# Nanobody design against Luteimonas fraxinea polyprenyl synthetase

Target, polyprenyl synthetase (possibly a single domain): MELEALLIAALREAGYGPDAIGSAMPRIIRIMQAEDVRIEMGRSLSRKEREYVRLQLELGLNVSEVVAGLQK

Starting nanobody, numbered sequentially like the target: DVQLQESGGGLVQAGGSLRLSCAASGSVSGLIIMGWWRQAPGKEREFVARIYLGFDTRLADSVKGRFTISIDSAENTLALQMNRLKPEDTAVYYCFAVSDDDYWGQGTQVTVSS

Folding the sequences together gives this model.
């Protein structure tokens, strides 16, 4: 995935070392994925829906899979 | 804590252009996402554009080719360049930022007359 490589490069240019990148990357990716889920849904998400999104992303589902789950 | 202040809204004829700005202040170093959503009267807020970590952009299909999102890193200012404006673009435009929390500006009105 080119996005992850671009993220790593951007964090290196901002002065982050490899350990800091490694510890922050999972959180940053999940924040970005959660925003893309909201964008794909086209509306505000309820508290329960946001919790569902977080849990599914933590389980490794991609944005499309999480969106499909919310639309059921 | 992050404060967002939009500017640049106004009245413009169809086919015209506007440039919106959003100044971010406070604890801005942790921001991962910045962007714009808009809300037309009687409608739900809808996505316009976002930028990840200052480089990865996404625009709504309805504005692709007409709008451009960018960040001026020297001034911590998010911009939305809006060209070839249509009456359908009439809305309050909200600046939006995300870290661990979501932050929203108070909005700036854009009105496009036919």
């Amino acid at each position: 995935m080119e996005l992850e490589a671009l993220l790593i490069a951007a964090l290196r240019e901002a002065g982050y070392g490899p350990d800091a990148i490694g510890s922050a990357m999972p959180r940053i990716i999940r924040i970005m994925q959660a925003e893309d889920v909201r964008i794909e849904m086209g509306r505000s998400l309820s508290r329960k829906e946001r919790e569902y999104v977080r849990l599914q992303l933590e389980l490794g589902l991609n944005v499309s899979e999480v969106v499909a789950g919310l639309q059921k | 804590d992050v404060q967002l202040q939009e500017s640049g809204g106004g009245l413009v004829q169809a086919g015209g252009s506007l440039r919106l700005s959003c100044a971010a202040s406070g604890s801005v170093s942790g921001l991962i996402i910045m962007g714009w959503w808009r809300q037309a009267p009687g409608k739900e807020r809808e996505f316009v554009a976002r930028i990840y970590l200052g480089f990865d952009t996404r625009l709504a299909d309805s504005v692709k080719g007409r709008f451009t999102i960018s960040i001026d890193s020297a001034e911590n200012t998010l911009a939305l360049q809006m060209n070839r404006l249509k009456p359908e673009d009439t809305a309050v435009y909200y600046c939006f930022a995300v870290s661990d929390d979501d932050y929203w500006g108070q909005g700036t009105q854009v009105t496009v007359s036919s």

All structures and outcomes here are computed predictions, and none comes from an experiment.

## 1. Y52→W, F55→Q, D102→P

In the binder's CDR2, Y52 lies against and hydrogen-bonds to target M32 (through its backbone) and D36, while F55 covers target L6, L7 and A10. In CDR3, D102 forms a salt bridge with target R38. The candidate is predicted to be damaging. It yields no reliable bound model, so no single mutation can be blamed.

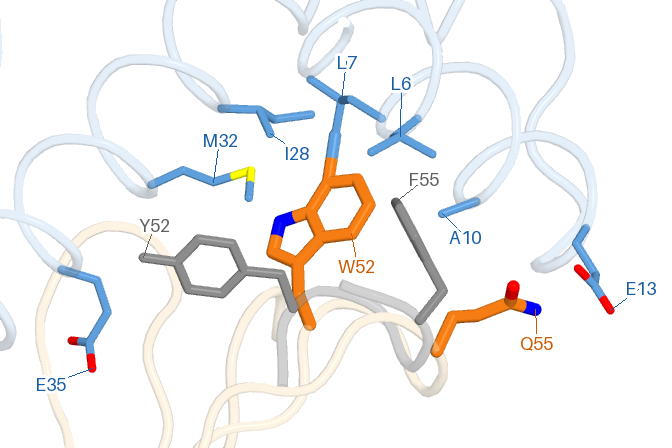
Y52→W and F55→Q near target L6, L7, A10, M32 and E35, with old side chains gray, new ones orange and target residues blue. Throughout, dashed lines are the polar contacts of just the one model drawn; the text counts only contacts that most of the models share.

## 2. I33→V, F96→V, V98→T

I33, in CDR1, contacts target I31 and E35. In CDR3, F96 rests against target E35 and R38, and V98 grazes target I31 and E35. These mutations are predicted to be tolerated, and the start remains the running best. V33 keeps E35, V96 only brushes R38, and T98 hydrogen-bonds to R38, perhaps offsetting the lost packing.

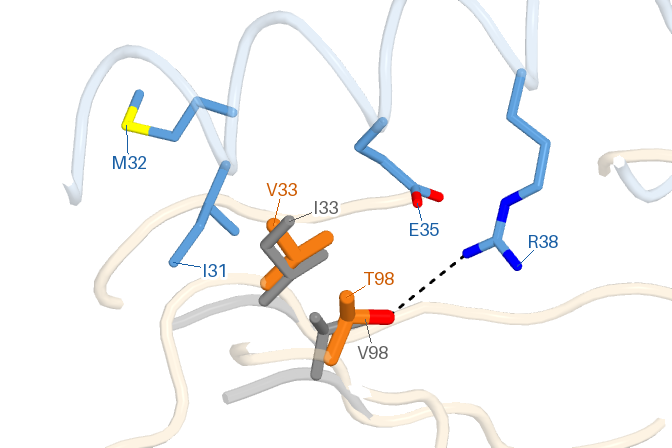
I33→V and V98→T with target I31, M32, E35 and R38.

## 3. I33→K

The binder's I33 sits against target I31 and E35. The calculation disfavors lysine, and the complex cannot be modelled with confidence. Despite the nearby glutamate, a long, charged side chain probably suits this partly hydrophobic spot poorly.

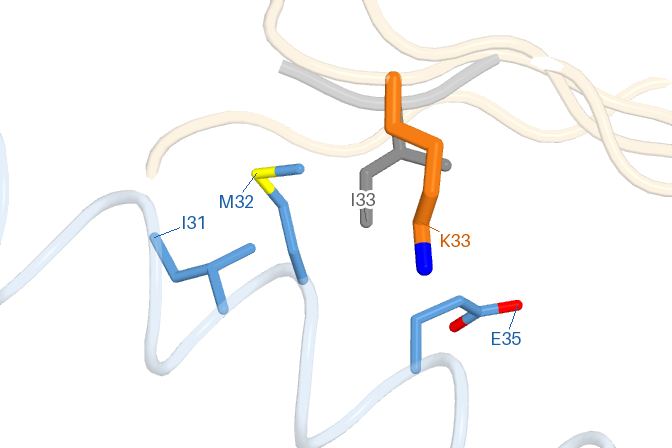
I33→K laid onto the earlier design's pose, beside target I31, M32 and E35.

## 4. I33→V, Y52→R, L53→I

I33 touches target I31 and E35, Y52 engages target M32 and D36, and L53 meets target L7. The calculation is indifferent, so nothing is carried forward. V33 retains E35 and I53 has no consistent contact. R52 lies along target L3 and M32 and forms a salt bridge with D36, which may replace the tyrosine's hydrogen bonds.

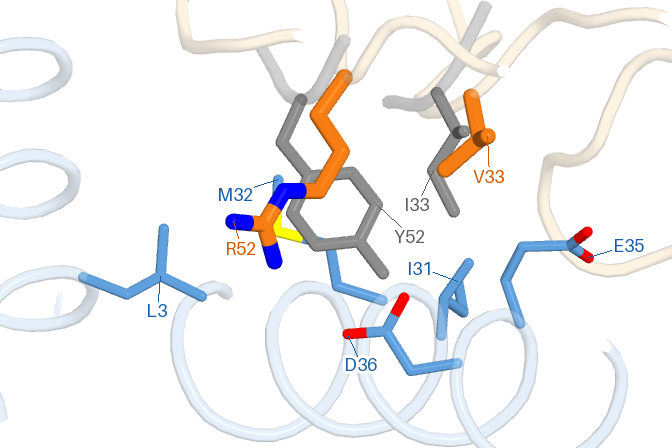
Y52→R and I33→V with target L3, I31, M32, E35 and D36.

## 5. D102→R

The binder's D102 pairs with target R38. Reversing its charge is predicted to be advantageous, and this candidate becomes the running best. R102 forms a salt bridge with target E35 and lies against R38. The new pairing and packing apparently outweigh the repulsion between the arginines.

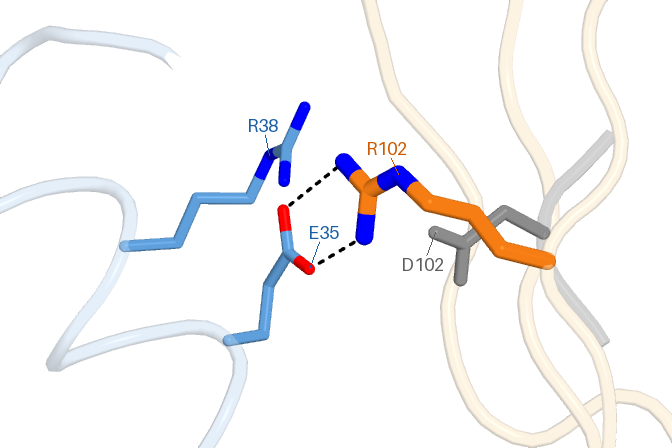
D102→R with target E35 and R38.

## 6. Y52→T, F55→V, S99→N

Y52 engages target M32 and D36, F55 covers target L6, L7 and A10, and S99 skims target I31. The calculation favors the set, which joins R102 in the running best.

T52 keeps only M32, V55 keeps L6 and A10, and N99 lightly meets target R27 and I31. Binder L53 now also reaches target L11 and I28, and contact with M32 passes from binder I32 to I33. Smaller neighbors may let L53 settle between the target's helices, though no mutation is isolated.

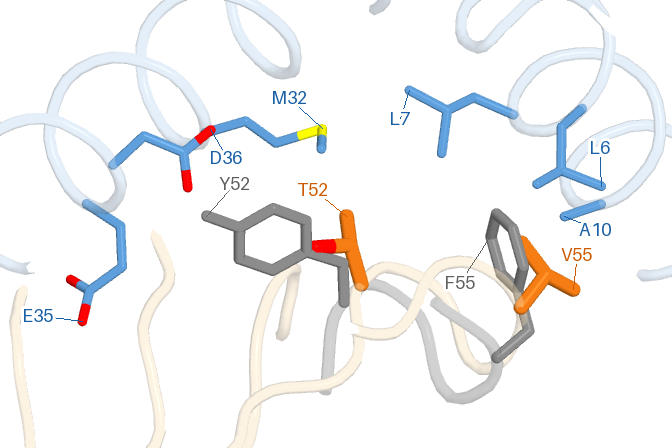
F55→V and Y52→T with target L6, L7, A10, M32, E35 and D36.

## 7. G30→E, L53→N

G30, in CDR1, grazes target R27, while L53 nestles among target L7, L11 and I28. The pair is predicted to be severely damaging. E30 still only brushes R27, N53 retains just L7, and binder I33 loses target M32. A polar amide in a hydrophobic patch is the likelier cause, although the glutamate may contribute.

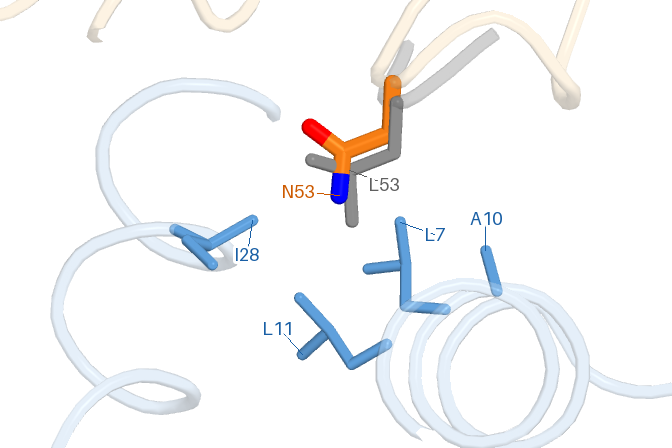
L53→N with target L7, A10, L11 and I28.

## 8. I33→V

In the running best, I33 contacts target I31, M32 and E35. Valine is predicted to be tolerated and is not adopted here. It holds only E35, which binder V98 now also contacts in place of F96. A slightly smaller aliphatic residue seems sufficient.

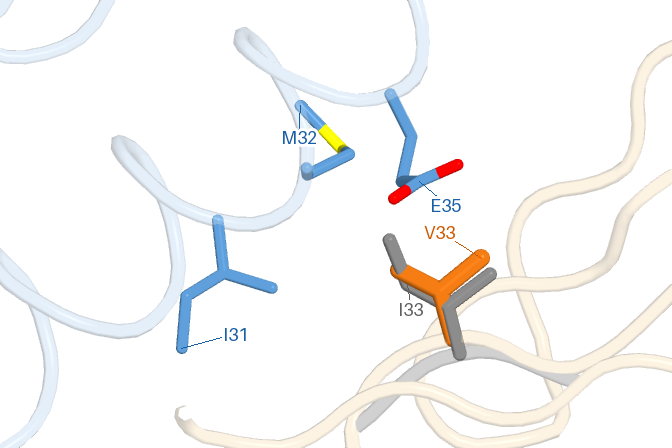
I33→V with target I31, M32 and E35.

## 9. G30→S

The binder's G30 makes only glancing contact with target R27. Serine is neutral in the calculation, and the running best stands. S30 has no lasting partner on the target, suggesting a peripheral position.

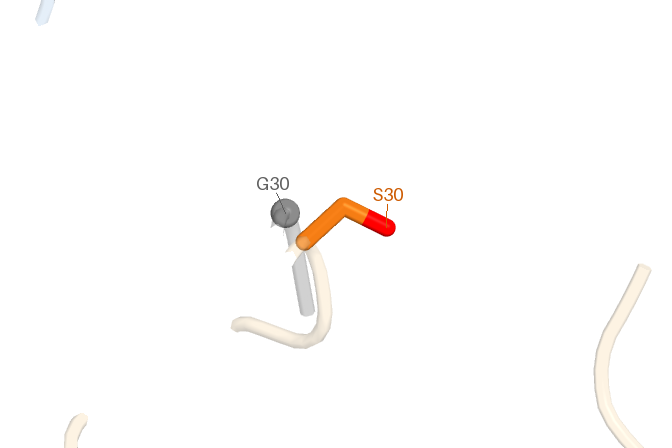
G30→S, with no target residue close enough to be drawn.

## 10. V55→F, R102→D

V55 touches target L6 and A10, and R102 engages target E35 and R38. Restoring the starting residues is strongly disfavored by the calculation. F55 regains target L7 and D102 pairs with R38, but binder L53 loses target I28 and binder R58 loses its salt bridge to target E40. Candidate 5 suggests that removing R102 explains part of the drop, and the bulky ring may also displace CDR2.

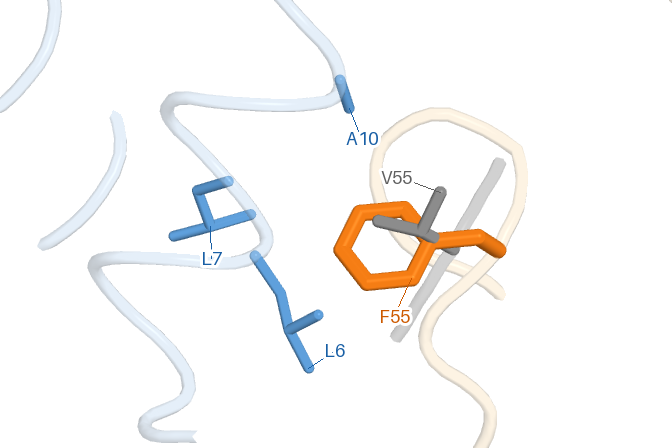
V55→F with target L6, L7 and A10.

## 11. I33→H, D100→Q

I33 lies against target I31, M32 and E35, and D100 forms a salt bridge with target R27. The predicted result is highly damaging. H33 keeps the same partners, while Q100 merely skims R27. Binder L53 loses target I28, and binder R102 no longer rests on target R38. A polar ring at 33 may fit poorly, but its effect cannot be separated from the lost salt bridge.

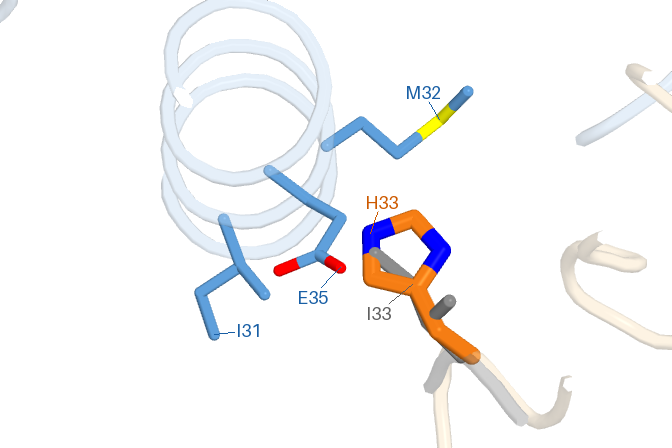
I33→H with target I31, M32 and E35.

## 12. I33→V, F96→L

I33 touches target I31, M32 and E35, and F96 also meets E35. The combination is predicted to be advantageous and becomes the running best. V33 holds M32 and E35, while L96 only grazes E35, against which binder V98 and R102 now pack. Since I33→V alone is neutral, F96→L probably matters, alone or with the valine. Removing the ring may let CDR3 close around E35.

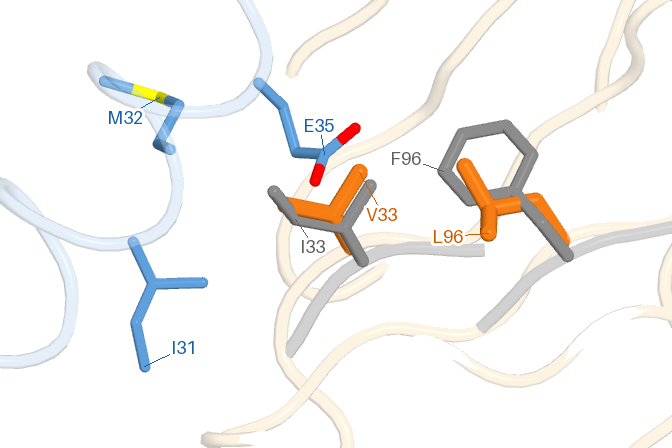
I33→V and F96→L with target I31, M32 and E35.

## 13. D56→K

D56, in the binder's CDR2, rests against target L3. The calculation strongly disfavors lysine. K56 adds contact with target L6, but binder V33 loses target M32 and binder R102 loses its packing against target E35. A long, positive side chain beside these leucines may shift the whole binder.

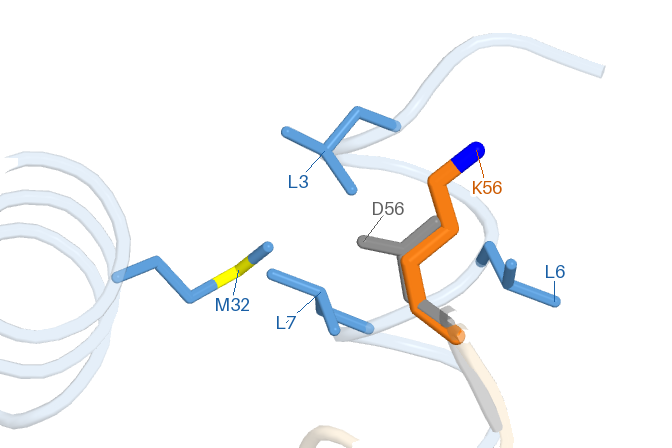
D56→K with target L3, L6, L7 and M32.

## 14. L53→V, R58→Y

L53 contacts target L7, L11 and I28, while R58 forms salt bridges with target D36 and E40 and leans on I39. Together the mutations are predicted to be very damaging. V53 only brushes target A10, Y58 keeps just I39, and nearby CDR2 contacts rearrange. Losing either the hydrophobic anchor or the charge pairing could explain the drop.

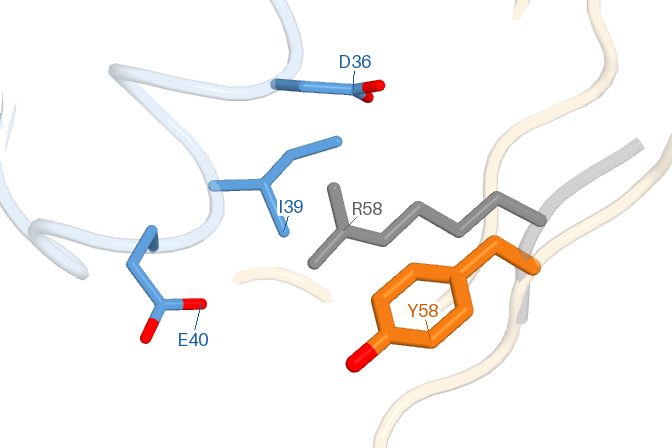
R58→Y with target D36, I39 and E40.

## 15. G30→R, I32→T

G30 skims target R27, and binder I32 lies against target I28 and I31. Both changes together are predicted to be tolerated, leaving the running best unchanged. T32 keeps the same partners, probably because it is branched like isoleucine. R30 makes a backbone hydrogen bond with R27, a gain that their like charges may cancel.

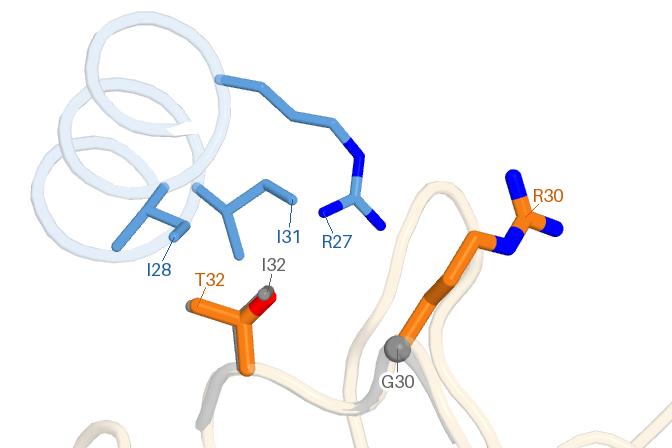
I32→T and G30→R with target R27, I28 and I31.

## 16. R50→N, T52→K

R50, in CDR2, forms a salt bridge with target D36, and T52 touches target M32. This candidate is heavily disfavored by the calculation. No dependable complex emerges, so its contacts are unknown. Because arginine at 52 is tolerated in candidate 4, the loss of R50 is the more plausible cause, though this is unproven.

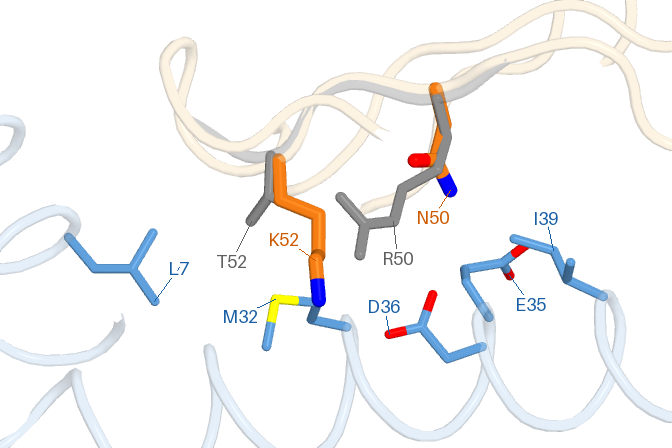
T52→K and R50→N laid onto the earlier design's pose, near target L7, M32, E35, D36 and I39.

## 17. D56→N, D100→G

D56 touches target L3, and D100 pairs with target R27. The mutations are predicted to be tolerated and are not kept. N56 preserves the L3 contact, and G100 grazes target R27 and I31. Binder N99 gains a backbone hydrogen bond with R27, perhaps replacing the salt bridge. That bridge thus looks dispensable, which points toward H33 as the problem in candidate 11.

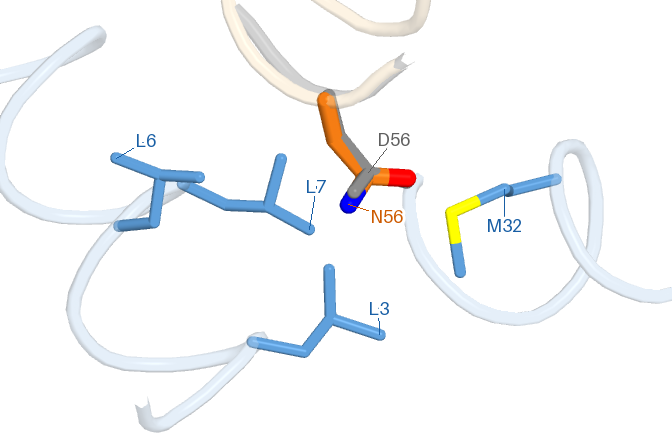
D56→N with target L3, L6, L7 and M32.

## Final design and what the target wants

Candidate 12 is the best overall, with a confidently modelled interface that is strongly favored over the start. It carries I33→V, Y52→T, F55→V, F96→L, S99→N and D102→R.

Final sequence: DVQLQESGGGLVQAGGSLRLSCAASGSVSGLIVMGWWRQAPGKEREFVARITLGVDTRLADSVKGRFTISIDSAENTLALQMNRLKPEDTAVYYCLAVNDDRYWGQGTQVTVSS

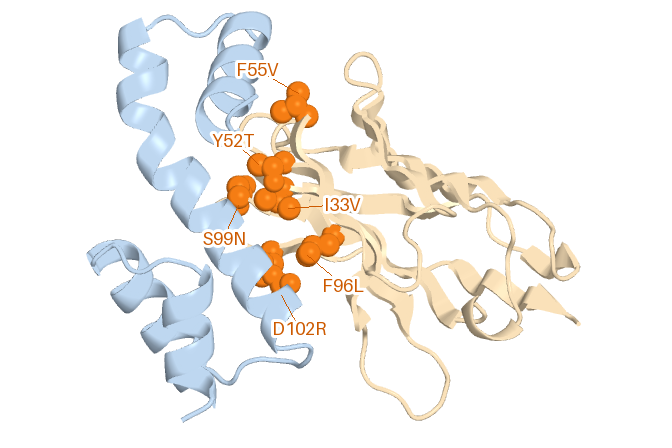
The final complex, with the target pale blue, the binder pale orange and side chains that differ from the start as orange spheres.

The predictions favor compact side chains against the target's hydrophobic helical face. Binder L53 contacts target L7, L11 and I28, flanked by T52 on target M32 and V55 on target L6 and A10. Binder position 33 suits valine or isoleucine, and leucine is favored at 96 alongside V33. Framework residues W37 and F47, never varied, cover target I39.

For the target's acidic residues, the predictions favor arginines: binder R50 and R58 at target D36 and E40, and binder R102 at target E35. Only R102 is tested in isolation. Binder positions 30, 32 and 100 appear more permissive, and 56 accepts aspartate or asparagine.

The clearest things to avoid are lysine at 33 or 56 and aspartate in place of R102. Evidence from combined mutations also argues against histidine at 33, asparagine or valine at 53, and removing R50 or R58.